# Fitting a minibinder to a DUF86 protein

A methionine sits among the helices of our target, a DUF86 domain-containing protein, in a greasy patch bordered by lysines and acidic residues. Facing it is a 72-residue minibinder.

Target sequence: MSERGGIEILRDIIESCDRILLFCDGLDYEGFIYDIKTQDAVLRNFEIIGEAVKSISETLKMKYPSIKWKQIAGMRDILIHHYFGVNWDMIWEIIHEDIPDLKEQINGIISDEYPAQDS

Starting binder: GILEELKRSLSGPFRRMIIFIVYQILKGAETEAELRRRFEEALGEFDEEDHAQLRRAAEKVLPVFRREMAAR

Co-folded model of the target and the binder:
Amino acid sequence: MSERGGIEILRDIIESCDRILLFCDGLDYEGFIYDIKTQDAVLRNFEIIGEAVKSISETLKMKYPSIKWKQIAGMRDILIHHYFGVNWDMIWEIIHEDIPDLKEQINGIISDEYPAQDS
Amino acid sequence: GILEELKRSLSGPFRRMIIFIVYQILKGAETEAELRRRFEEALGEFDEEDHAQLRRAAEKVLPVFRREMAAR
Repeated sequence: MSERGGIEILRDIIESCDRILLFCDGLDYEGFIYDIKTQDAVLRNFEIIGEAVKSISETLKMKYPSIKWKQIAGMRDILIHHYFGVNWDMIWEIIHEDIPDLKEQINGIISDEYPAQDS
Repeated sequence: GILEELKRSLSGPFRRMIIFIVYQILKGAETEAELRRRFEEALGEFDEEDHAQLRRAAEKVLPVFRREMAAR
């Protein structure tokens, strides 16, 4: 475990959230549902987020219990084991509602735990 | 159906992810015994603090599942 890994892990989550949103930028629901390449890219980033969450210290997770850390990590396990049968309607909703919320909350953690000079 | 009942029964932060996880585990069950087994599997994806909510959801989902099976 790296002592300096905490902020880097959180930044990895932010980057993967940003990639998901970028890949879906300009798509409507119908465009997403028939775009297997974008779907796979989105899933890969959910997997990256899940692995990153597993690396976050339990101490930090206990400070921010409103984030459902285990469920966010659990998305990875579900997407790997249930790939053929994924309800893409629900993933589309998660992308547009939960991913921005997660990103905002992780940015809040970074500001609280690793304050940097800001104007 | 089962998805709609899960949406009514599960709440809180990140509920869409929670509903997704549970639904993806439960979907495709063909018998009540299989559905119950899949609910137990779903509990493994959650911390103990969420288990009460999930068990309450299971109690609500079972009658809906039975109706859907009987309609087939």

Every structure and binding outcome here is computed rather than measured. Each step makes one or two changes to the binder and compares the result with the current lead, the best design so far.

## Helix 2 and its flanking loops

Q: Is predicted binding impaired by D47E?

A: No, it's preserved, and the start remains the current lead. The binder's loop residue D47 only grazes target K70. Glutamate carries the same charge one carbon farther out, yet merely brushes target K70 and Q71.

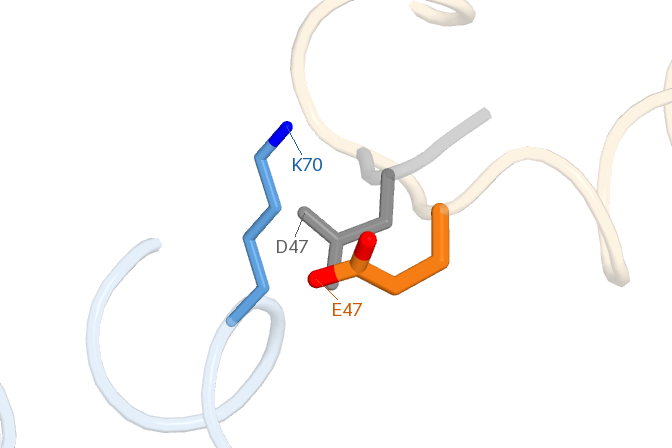
D47E beside target K70, with the old side chain in gray, the new one in orange and the target in blue. These views use one predicted model apiece and draw its polar contacts as dashes; the text goes by what most predictions agree on, which may be fewer bonds.

Q: Does F14P with Y23N improve modelled binding?

A: No, it's a regression. In the loop before helix 2, binder F14 lies against target I67, K68, I72, D98 and L102, whereas proline only skims target Q71. Binder D50 also loses its salt bridge to target K68. Binder position 23 hardly touches the target either way, so the loop change is the likelier cause, though the two aren't tested apart.

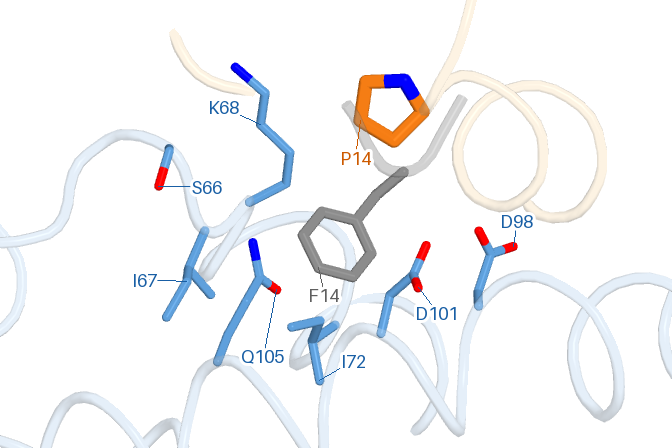
F14P among target residues including I67, K68, I72 and D98.

Q: Does F20H cost us any predicted binding?

A: Yes, a great deal. From helix 2, binder F20 reaches into a hydrophobic pocket lined by target M75, I78, L79, V86, M90, I91 and I94. With histidine, the binder can't be placed reliably. A smaller, polar ring probably pays a high price for leaving water to enter such an oily space.

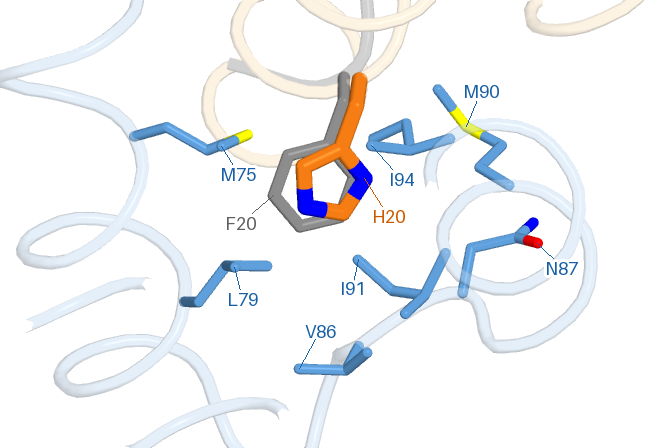
F20H with target residues including M75, L79, M90, I91 and I94.

Q: Is I21T with D47E expected to be affinity-enhancing, affinity-reducing or neutral?

A: Affinity-reducing. On helix 2, binder I21 rests against target Q71, G74 and I78, and the smaller, more polar threonine keeps only I78. Binder E47 gains a salt bridge to target K70. Since D47E alone is neutral, the thinner packing at position 21 probably explains the decline.

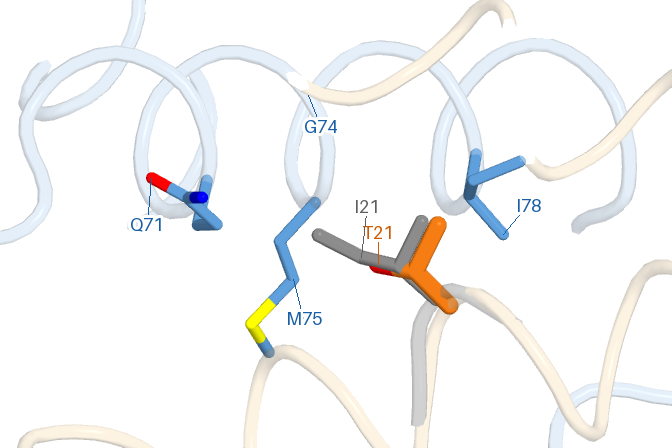
I21T facing target Q71, G74, M75 and I78.

## The charged rim and its neighbors

Q: Do E45H and E49R together impair computed binding?

A: No, it's preserved. On binder helix 3, histidine removes a negative charge that sits close to target D77. On helix 4, arginine turns a salt bridge with target K68 into a meeting of positive charges. Relieving one repulsion while creating another may simply cancel out.

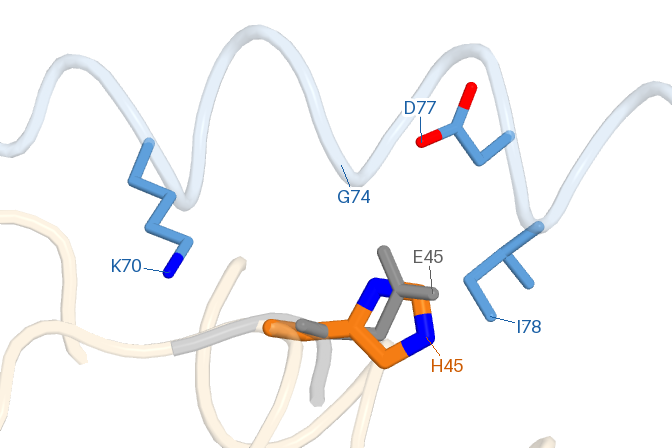
E45H near target K70, G74, D77 and I78.

Q: Does R16A with M17F represent a predicted improvement?

A: No, binding comes out neither better nor worse. On binder helix 2, alanine gives up arginine's salt bridge to target D98, although both changed residues now hydrogen-bond to D98 through the backbone. Phenylalanine covers the same target residues as methionine: I72, M75, I94 and D98. This spot seems to accept another large hydrophobic side chain, at least alongside R16A.

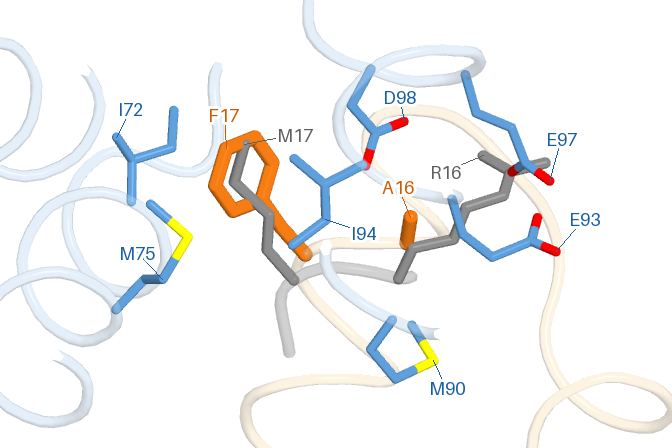
M17F and R16A with target residues including I72, M75, I94 and D98.

Q: Does E45K cost anything in modelled binding?

A: No, it gains, and this variant becomes the current lead. Binder E45 holds a negative charge near target D77, while lysine makes only glancing contact with target K70 and D77. The benefit probably comes from ending the repulsion. Elsewhere, target Q71 picks up packing from binder M17 and a hydrogen bond from binder D50.

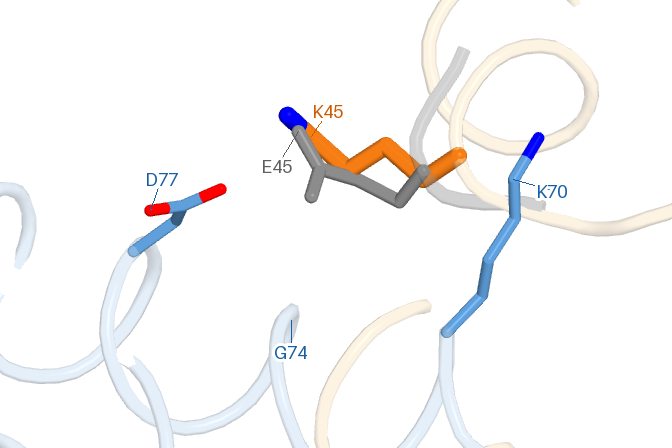
E45K beside target K70, G74 and D77.

## Along helix 2 and across to helix 3

Q: How should we classify the predicted effect of I18N with Q24F on affinity?

A: Affinity-reducing. Both changes lie on binder helix 2, where asparagine loosens isoleucine's contact with target Q71. Phenylalanine leans on target I78 and H82, but can't reproduce glutamine's hydrogen bonds to the backbone of target G85 and N87. Either loss could be responsible.

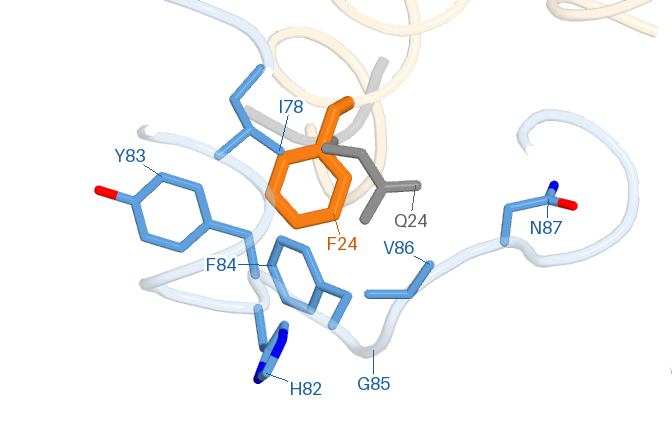
Q24F alongside target residues including I78, H82, G85 and N87.

Q: Is modelled binding impaired by M17K?

A: Yes, severely. Binder M17 nestles against target Q71, I72, M75 and I94, and the lysine variant yields no trustworthy arrangement of the complex. Lysine is long and flexible like methionine, so the likely problem is burying its charge in a largely nonpolar spot.

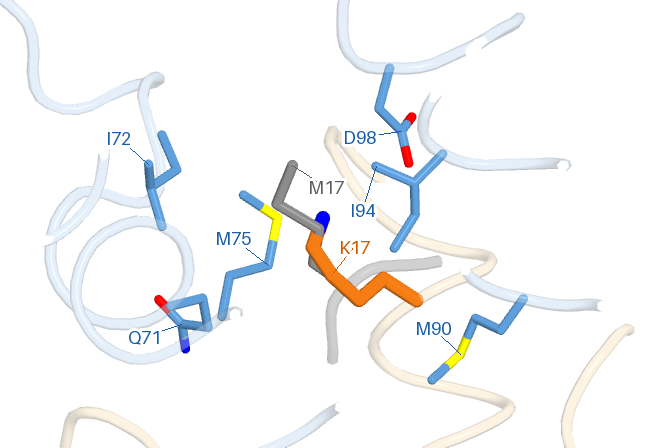
M17K among target residues including Q71, I72, M75 and I94.

Q: Does K45Y with D47E improve computed binding?

A: No, it's about level, so the current lead keeps K45. Tyrosine lies across target G74, D77 and I78 and adds a backbone hydrogen bond with target Q71. Meanwhile, salt bridges disappear between binder position 47 and target K70, and between binder R16 and target D98. The gains and losses may balance.

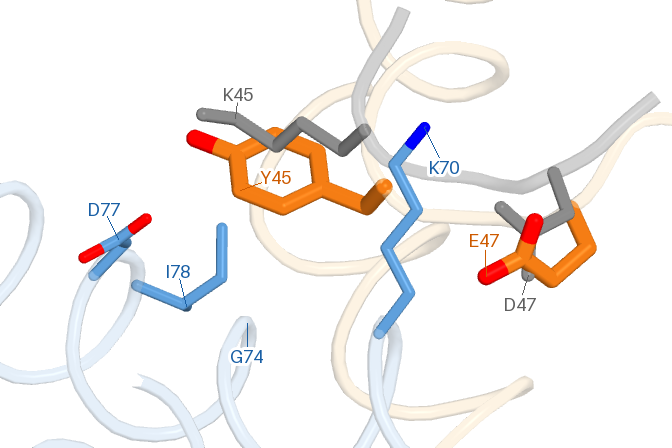
K45Y and D47E with target K70, G74, D77 and I78.

## The hydrophobic patch and the nearby lysines

Q: Does F20I carry a cost in predicted binding?

A: Yes, binding weakens. Isoleucine still meets target M75, M90 and I91, but misses target I78, L79, V86 and I94, which the phenyl ring reaches. Taken with F20H, this suggests the pocket needs both nonpolar character and enough bulk to fill it.

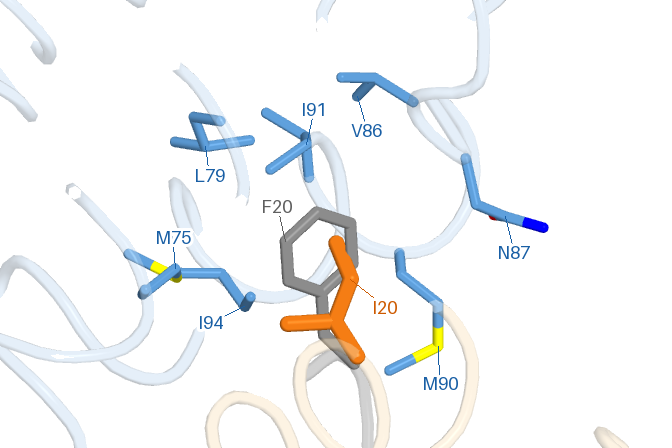
F20I with target residues including M75, L79, V86, M90 and I91.

Q: Is D47T with D50S predicted to enhance affinity, reduce it or leave it alone?

A: To reduce it sharply. Binder D47 and D50, on a loop and helix 4, form salt bridges with target K70 and K68 respectively. Their uncharged replacements lose both bridges, and serine also drops a hydrogen bond to target Q71. These lysines seem to want acidic partners, though we can't divide the blame between the changes.

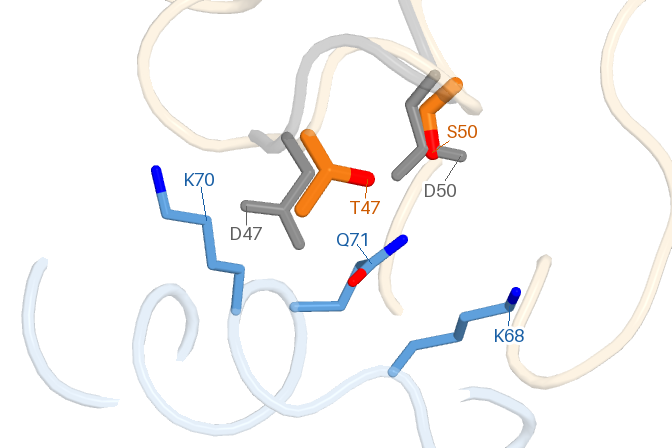
D50S and D47T near target K68, K70 and Q71.

Q: Does I21K impair computed binding?

A: Yes, badly. In the current lead, binder I21 sits against target Q71, G74, M75 and I78. With lysine, the prediction settles on no dependable binding position. As with threonine, a polar side chain appears ill-suited to this surface, and a long, charged one especially so.

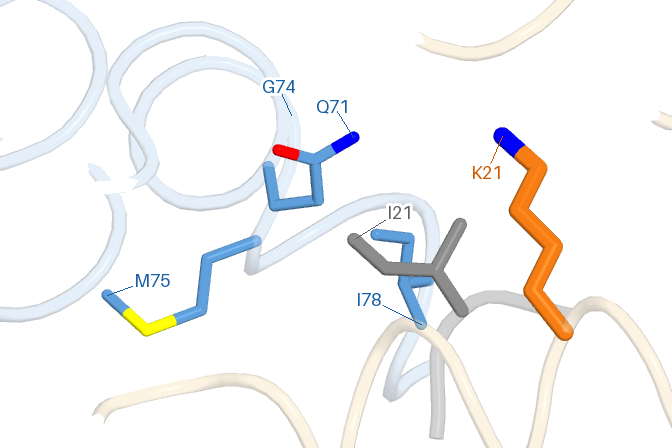
I21K facing target Q71, G74, M75 and I78.

Q: Is I19V an improvement in modelled binding?

A: No, a regression. On binder helix 2, isoleucine and the shorter valine both touch target M90, so the local contacts don't explain the result. Binder M17 does slip away from target Q71 and I72, which may reflect a shift in how the helix sits.

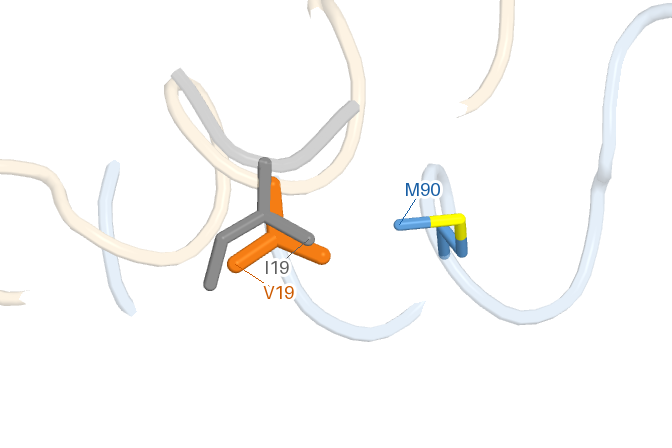
I19V beside target M90.

## The loops around target Q71

Q: Do F14L and R16P cost us any predicted binding?

A: No, they gain binding, and both join E45K in the current lead. Leucine trades phenylalanine's contacts with target K68 and L102 for I72 and D101, and its backbone hydrogen-bonds to target Q71. Proline loses arginine's salt bridge but still lies against target E93, I94, E97 and D98. Proline often suits the beginning of a helix and may steady helix 2, though neither change can be credited alone.

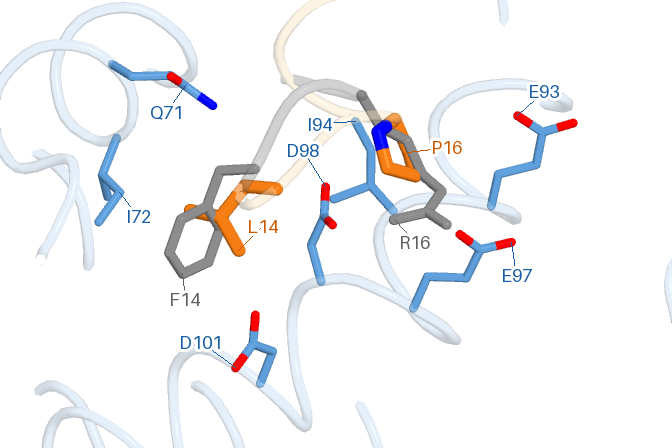
F14L and R16P with target residues including Q71, I72, I94, D98 and D101.

Q: Where does I18K with D47E fall in expected affinity: enhancing, reducing or neutral?

A: Enhancing, and the pair is carried into the current lead. Binder position 18 goes from resting on target Q71 to scarcely reaching it. At binder position 47, where aspartate only grazes target K70, glutamate lies along target K68 and K70 and hydrogen-bonds to the backbone of target W69, K70 and Q71. Its extra reach is a tempting explanation, but D47E alone is neutral in the starting design, so I18K or the changes already adopted may matter too.

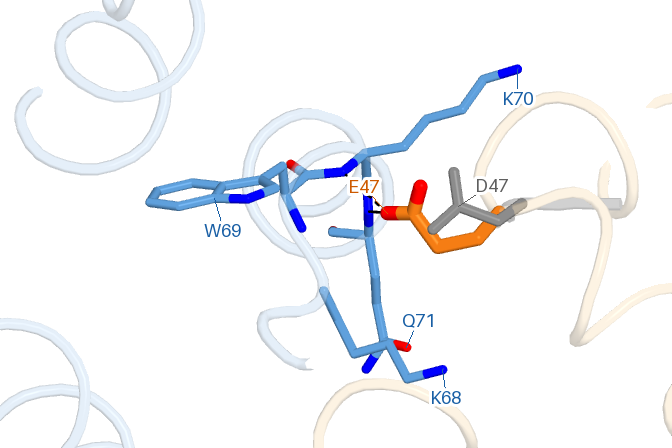
D47E alongside target K68, W69, K70 and Q71.

## The whole interface

The best design carries F14L, R16P, I18K, E45K and D47E. It is predicted to bind far better than the start, with a confidently modelled interface.

Final binder: GILEELKRSLSGPLRPMKIFIVYQILKGAETEAELRRRFEEALGKFEEEDHAQLRRAAEKVLPVFRREMAAR

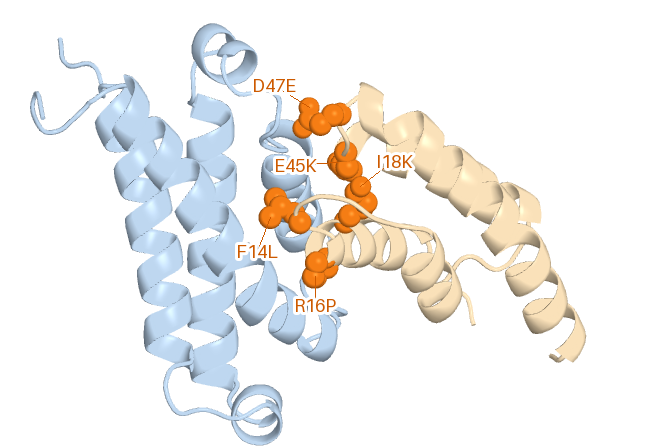
The final complex, with the target in pale blue, the binder in pale orange and side chains that differ from the start as orange spheres.

The predictions favor a hydrophobic face on binder helix 2: phenylalanine at 20 to fill the pocket, isoleucine at 19 and 21, and a large nonpolar side chain such as methionine at 17. Binder Q24 adds hydrogen bonds to the target's backbone, while L14 and P16 are favored as a pair.

Around that core, they favor matching charges. That means lysine rather than glutamate at binder position 45, near target D77, and acids at binder positions 47 and 50, facing target K70 and K68. In the best design, binder E47 comes paired with K18.

The largest predicted penalties show what to avoid in the binder: lysine at 17 or 21, a polar ring at 20, and removing the acids at 47 and 50 together.